Tuning a nanobody against a bacterial (p)ppGpp synthetase/hydrolase

A helix lying beside a beta strand poses a mixed chemical problem. The site offers greasy side chains to cover, but also charges, hydroxyls and backbone groups that need new partners when water is displaced. Here that surface belongs to a betaproteobacterial bifunctional (p)ppGpp synthetase/guanosine-3',5'-bis(diphosphate) 3'-pyrophosphohydrolase, and the binder is a nanobody. All structures and binding effects below are computed, and none is measured.

Target sequence: MRERQSERLITADWGRPRDEVFPVDVVVESMDRQGLLRDISEVFSREKINVTAVNTLSKNLQARMAFTLEVHGLDELKRTLALVRDVPGVLSASRR

Starting nanobody: EVQLVESGGGLVQAGGSLRLSCVASGISLANHSMAWYRQPPGNERDWVATILGGATDYADSVKGRFTVSRDNAKNTLYLQMNSLEPEDTATYYCWDVLGKIWGQGTLVTVSS

Predicted structure:
Amino acid sequence: MRERQSERLITADWGRPRDEVFPVDVVVESMDRQGLLRDISEVFSREKINVTAVNTLSKNLQARMAFTLEVHGLDELKRTLALVRDVPGVLSASRR
Amino acid sequence: EVQLVESGGGLVQAGGSLRLSCVASGISLANHSMAWYRQPPGNERDWVATILGGATDYADSVKGRFTVSRDNAKNTLYLQMNSLEPEDTATYYCWDVLGKIWGQGTLVTVSS
Repeated sequence: MRERQSERLITADWGRPRDEVFPVDVVVESMDRQGLLRDISEVFSREKINVTAVNTLSKNLQARMAFTLEVHGLDELKRTLALVRDVPGVLSASRR
Repeated sequence: EVQLVESGGGLVQAGGSLRLSCVASGISLANHSMAWYRQPPGNERDWVATILGGATDYADSVKGRFTVSRDNAKNTLYLQMNSLEPEDTATYYCWDVLGKIWGQGTLVTVSS
């Protein structure tokens, strides 16, 4: 993770800021349908997830999208992926 | 304060083209999913297009005729509308999906 122990500051011993986020790459596979990006974006909005990059590799009957998400930790990532998997037409959503 | 201001609406003949703009203040569009919606007279708002990063998504009714884009340097979202039809008549709104903020709308009227 961060090299906190090599540059530790005494005054920072109360722990990490709660707003600190980490970039995580996820891959979503789905049927190639219109409104898919809209619907996935709504999940990210509801969960207040910032998305810094998107790669779309649409194929005839299936779509593959890679997102870079900023998450506060594994619990938030797990919850977000579960909600994305519930979007109609999504076949899978997982960390890369 | 976050504001979205649409412009570029007006009266246009069928088959014509129009470009709508949505200028954002108080947010950077670069990290936000942004969308266009439209509300035809007497109807609910209908989704038109979504943009996130370089990826775009369109309603069937406008695919191939409309193009959503943005200019991050100007913090502006665009909707290029070509081959306009009378059923495209509506008030067009930009929507900040992440911030949950609507613009005030710009009216597009397409005549026969």

Numbering runs sequentially along each chain, without an antibody scheme. At the start, the binder's CDR2 lays Leu52 against the target's Leu37, Val51, Val54 and Phe67, while its Asp57 hydrogen-bonds to the target backbone from Gly35 to Arg38. CDR1 and CDR3 meet the helix farther along. Mutations are always in the binder, and each mutant is compared with the parent sequence, the best design up to that point.

Mutant 1. In a phrase, the prediction for Ser33Glu with Leu98Ala is much worse. In the parent, CDR1's Ser33 hydrogen-bonds to target Ser41 and CDR3's Leu98 rests on target Lys48. The mutant has no reliable docking. Glutamate may be crowded or repelled near target Glu42, while alanine offers less surface.

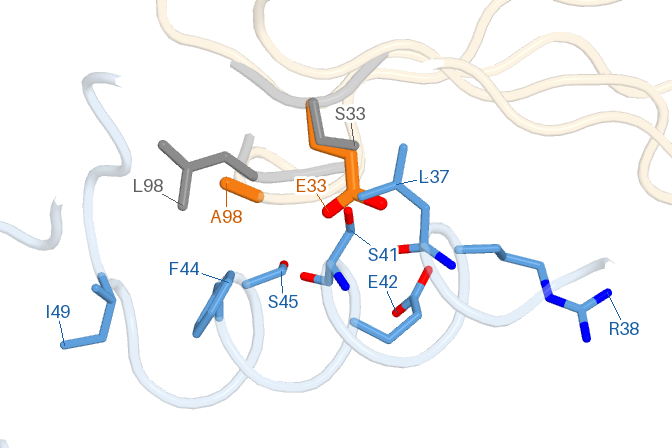
Ser33Glu and Leu98Ala overlaid on the parent pose near target Ser41, Glu42 and Ser45, with old side chains gray, new ones orange and target residues blue. Here and below, any dashes link polar atoms that lie close in one sampled model; the discussion ignores those that don't recur across predictions.

Mutant 2. Gly54Asn, Ala59Ser and Leu98Arg together strengthen predicted binding. Arg98 lies along target Ser45 and Lys48 and hydrogen-bonds to the Lys48 backbone and Asn50, adding a polar tip that leucine lacks. The new CDR2 residues only graze the target, so arginine is the likeliest contributor, though it is not tested alone. Elsewhere, binder Asn31 gains a backbone hydrogen bond to target Val51, while binder Val97 loses one to target Ser45. This becomes the parent sequence.

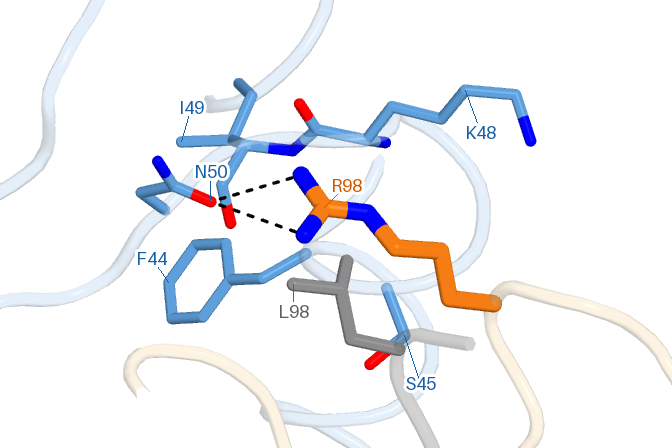
Leu98Arg beside target Ser45, Lys48 and Asn50.

Mutant 3. Given Asn31Leu and Thr50Pro, the binder will likely bind far worse. CDR1's Asn31 meets target Asn50 and Val51 in the parent, and Thr50 rests on target Arg38. No dependable pose remains. Proline removes a backbone NH and may distort the strand leading into CDR2.

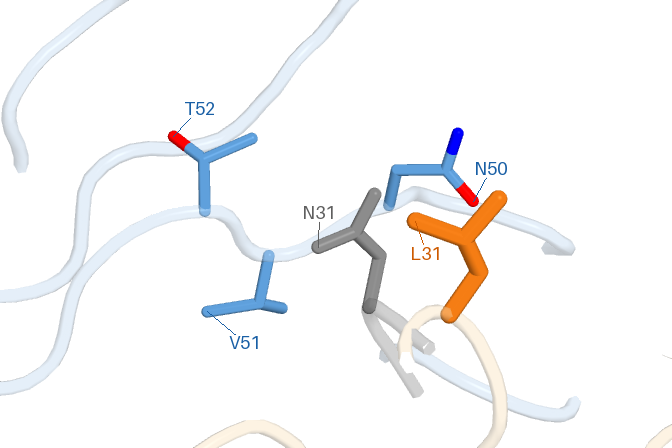
Asn31Leu overlaid on the parent pose near target Asn50, Val51 and Thr52.

Mutant 4. For the Leu52Met, Asp57Ser mutant, predicted affinity falls sharply, and its placement is uncertain. Methionine is more flexible than the leucine covering the target's hydrophobic patch. Serine is shorter than aspartate and uncharged, which probably matters because Asp57 sits at the start of the target helix, where exposed backbone NH groups welcome a carboxylate.

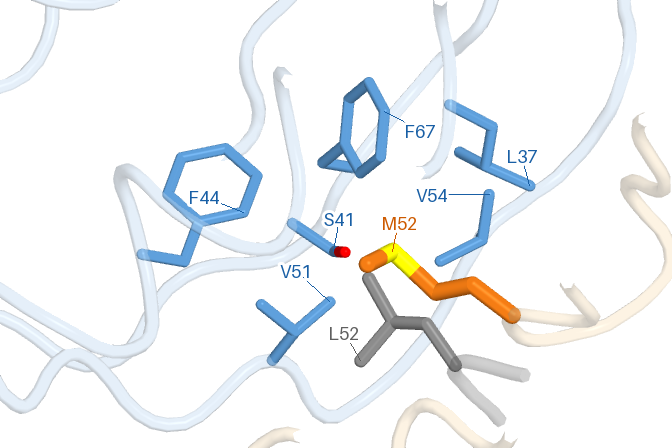
Leu52Met among target Leu37, Val51, Val54 and Phe67.

Mutant 5. The computed verdict on Asn54Arg, Asp57Ile and Arg98Pro is much worse, with no convincing complex. Binder Asn54 has little contact to lose. Isoleucine, however, cannot accept hydrogen bonds from the helix backbone, and proline cannot reproduce Arg98's bonds to target Lys48 and Asn50.

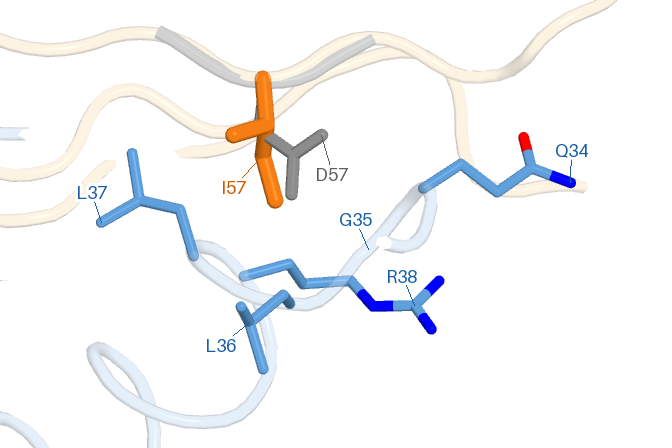
Asp57Ile overlaid on the parent pose at target Gly35 to Arg38.

Mutant 6. Asn31Ser, Leu52His and Tyr58Val greatly weaken predicted binding, leaving the pose unresolved. In the parent, binder Tyr58 only brushes target Gln34, and Asn31's hydrogen bond uses backbone atoms that serine also has. Suspicion therefore falls on the polar histidine facing target Val51, Val54 and Phe67.

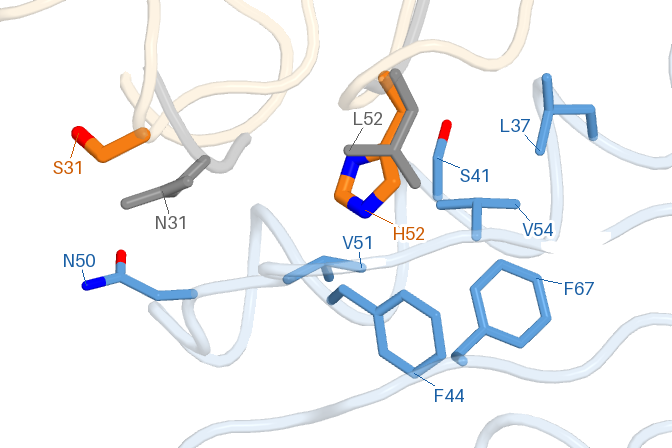
Leu52His and Asn31Ser overlaid on the parent pose near target Asn50, Val51, Val54 and Phe67.

Mutant 7. With Gly53Leu and the reversion Ser59Ala, the binder is expected to bind better. CDR2's Gly53 makes no lasting contact, whereas leucine spreads across the target strand from Val51 to Val54. That added cover plausibly outweighs the loss of binder Asn31's backbone bond and of Leu52's contact with target Phe67. Binder position 59 stays marginal either way. Both mutations enter the parent sequence.

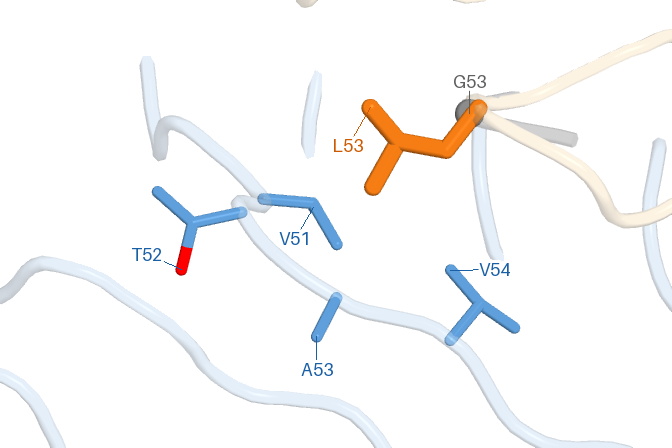
Gly53Leu against target Val51, Thr52, Ala53 and Val54.

Mutant 8. For Asn31Gly with Lys100Glu, predicted affinity rises. Where asparagine now only skims target Val51, glycine restores the backbone hydrogen bond. Neighboring binder His32 gains a hydrogen bond to target Ser45 and leans on Lys48, suggesting that glycine's flexibility lets CDR1 settle. CDR3 position 100 makes no persistent contact, although its charge reversal could contribute from a distance. Both mutations are carried forward.

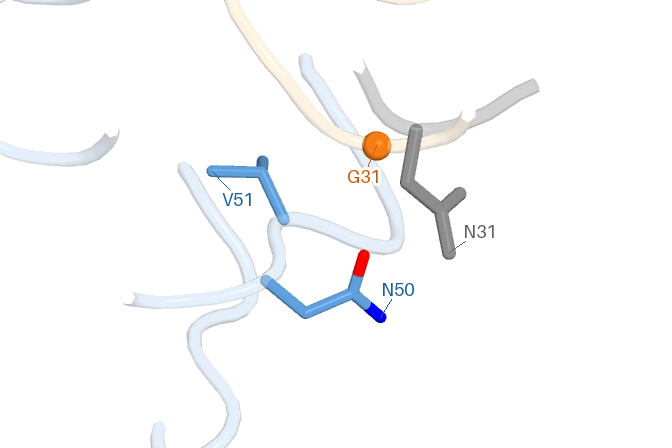
Asn31Gly beside target Asn50 and Val51.

Mutant 9. The forecast for Leu52Thr, Tyr58Trp and Arg98Asn is, in short, far worse. No trustworthy pose emerges. Threonine may be too short to span the target's hydrophobic patch, and asparagine offers less length to lay along target Ser45 and Lys48. Tryptophan adds bulk at a position that hardly meets the target.

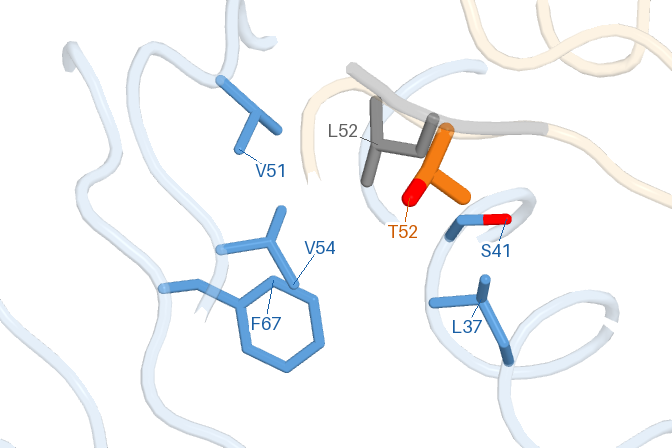
Leu52Thr overlaid on the parent pose near target Val51, Val54 and Phe67.

Mutant 10. Thr50Val and Ala55Ser, both in CDR2, severely weaken modelled binding and leave docking uncertain. Valine removes a hydroxyl from the residue touching target Arg38, while serine adds one where alanine meets target Leu37 and Val54. Polarity may be misplaced at either spot, but the contacts do not explain so large an effect.

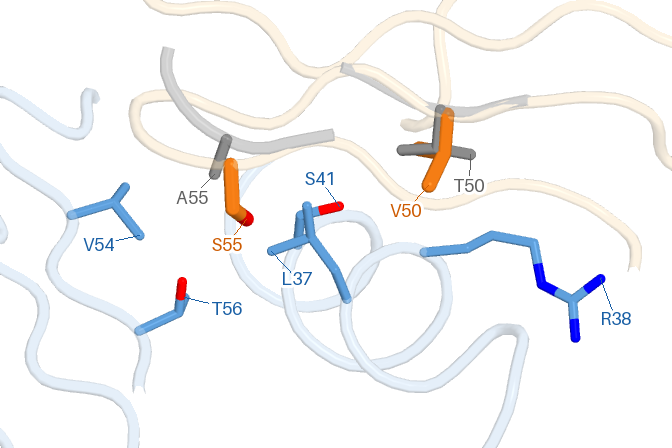
Ala55Ser and Thr50Val overlaid on the parent pose near target Leu37, Arg38 and Val54.

Mutant 11. If the binder receives Leu53Tyr and Asp57Asn, it will likely bind much worse. Asparagine keeps the backbone bonds to target Gly35 and Leu37 but loses those to Leu36 and Arg38, consistent with a neutral amide capping the helix less well. Tyrosine bonds to the target's Val51 backbone but gives up its Ala53 and Val54. The pose shifts, and binder Gly31 and His32 lose their hydrogen bonds.

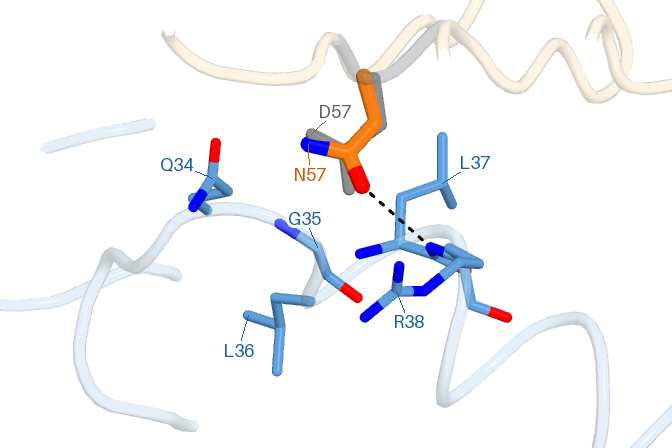
Asp57Asn at target Gly35 to Arg38.

Mutant 12. For Thr56Ile with Asp57His, expected affinity drops steeply, and no stable placement is found. Binder Thr56 only grazes target Leu37, so the likelier cause is the histidine ring, which lacks aspartate's negative charge and compact fit at the helix start.

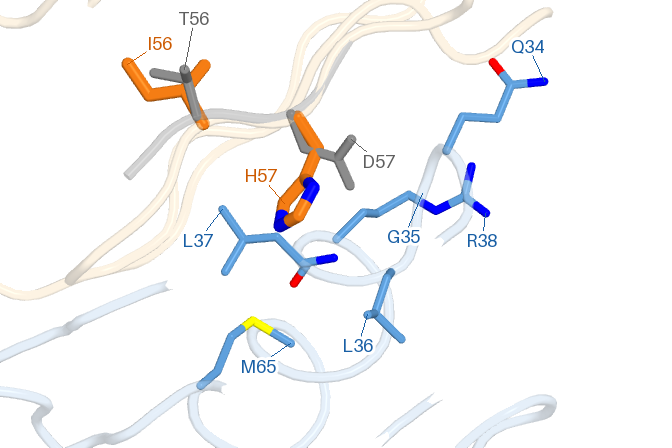
Asp57His and Thr56Ile overlaid on the parent pose near target Gly35 to Arg38 and Met65.

Mutant 13. Ser33Tyr, Leu52Phe and Arg98Lys add up to a much worse prediction. Tyrosine touches target Arg38 but forfeits serine's hydrogen bond to Ser41. Phenylalanine, though larger than leucine, loses target Val54 and Phe67, and lysine merely brushes target Ser45. Binder Gly31 and His32 also lose their hydrogen bonds, suggesting that the bulky rings hold the surfaces apart.

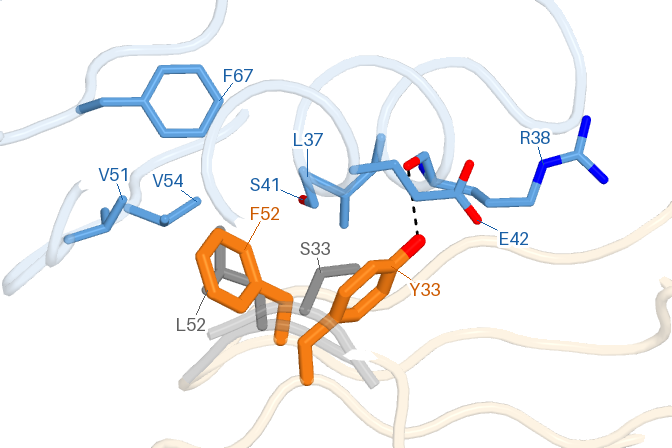
Leu52Phe and Ser33Tyr near target Ser41, Glu42, Val54 and Phe67.

Mutant 14. Leu52Ala with Ala55Leu weakens predicted binding drastically, with no credible pose. Exchanging large and small side chains within CDR2 may leave a cavity over target Val51 and Phe67 while crowding target Leu37 and Val54.

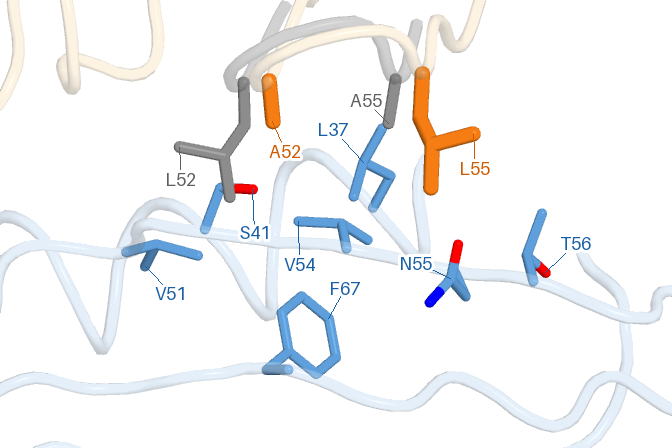
Leu52Ala and Ala55Leu near target Leu37, Val51, Val54 and Phe67.

Mutant 15. Given Asp57Thr, Val97Pro and Arg98His, the binder is expected to bind far worse, and its position is undetermined. Threonine removes the capping carboxylate. Proline may reshape CDR3 where valine meets target Glu42, Ser45 and Arg46, and histidine has less reach than arginine.

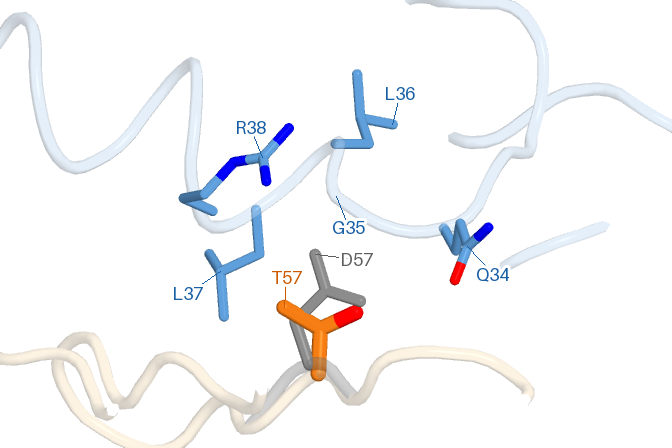
Asp57Thr overlaid on the parent pose at target Gly35 to Arg38.

Mutant 16. For Tyr58Gln with Arg98Trp, predicted affinity stays about level. Tryptophan keeps target Ser45 and Lys48, extends to Ile49 and Asn50, and makes a backbone hydrogen bond with Lys48. Binder Gly31 and His32 lose their hydrogen bonds, which may cancel the gain, while position 58 remains peripheral. The parent sequence is retained.

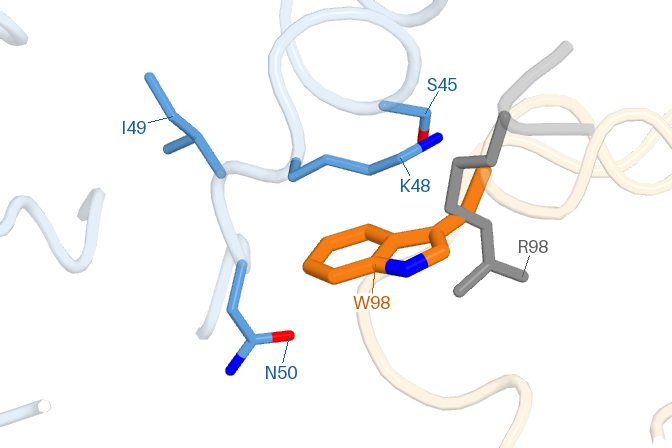
Arg98Trp beside target Ser45, Lys48, Ile49 and Asn50.

Mutant 17. The outlook for Asp57Val, Ala59Arg and Trp95Asp is much worse in the model, without a well-defined complex. Valine's side chain cannot hydrogen-bond to the helix start, and arginine enlarges a residue that scarcely reaches target Gln34. In CDR3, Trp95 hydrogen-bonds to target Glu42, which aspartate would probably repel.

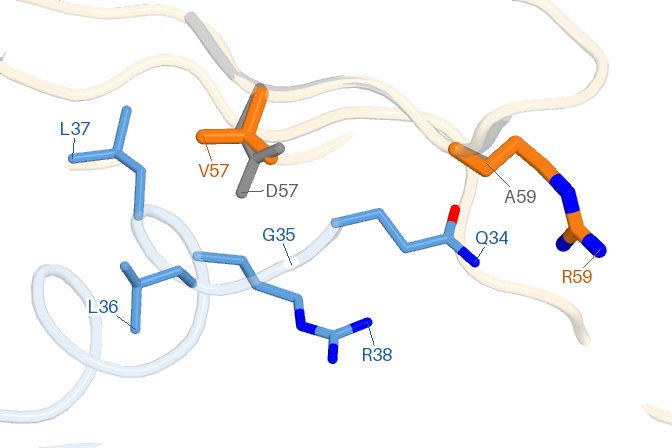
Asp57Val and Ala59Arg overlaid on the parent pose at target Gln34 to Arg38.

The best design is mutant 8, which carries Asn31Gly, Gly53Leu, Gly54Asn, Leu98Arg and Lys100Glu. It has a confidently modelled interface and is predicted to bind far better than the starting nanobody.

Final sequence: EVQLVESGGGLVQAGGSLRLSCVASGISLAGHSMAWYRQPPGNERDWVATILLNATDYADSVKGRFTVSRDNAKNTLYLQMNSLEPEDTATYYCWDVRGEIWGQGTLVTVSS

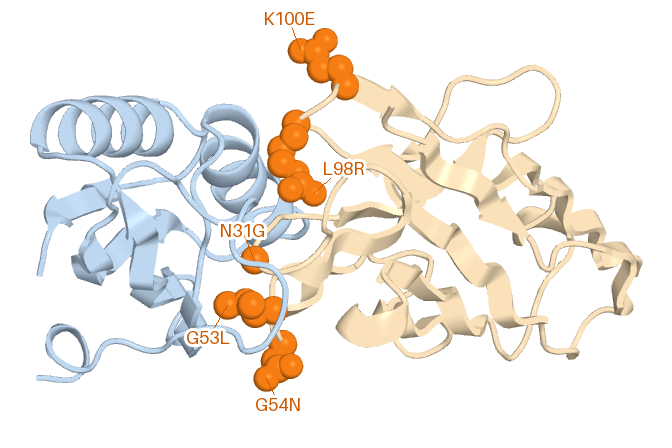
The whole final complex, with the target pale blue, the binder pale orange and side chains that differ from the start as orange spheres.

Because the mutations come in groups, the preferences of single positions are inferences. The predictions favor a binder with Asp57 capping the target helix, Leu52 covering the patch around target Phe67, and Leu53 and a small Ala55 extending that cover. In CDR1 they favor a flexible Gly31 against the target's Val51 backbone, with His32 and a compact Ser33 bonding to target Ser45 and Ser41. In CDR3 they favor Trp95 bonding to target Glu42, Val97 on the helix, and a large side chain at 98, arginine or possibly tryptophan, along target Lys48.

They disfavor replacing the binder's Asp57 or Leu52, even with close relatives, since every mutant that does so fares far worse. Bulk at binder position 33, changes to Thr50 or Ala55, and prolines at the interface also look best avoided.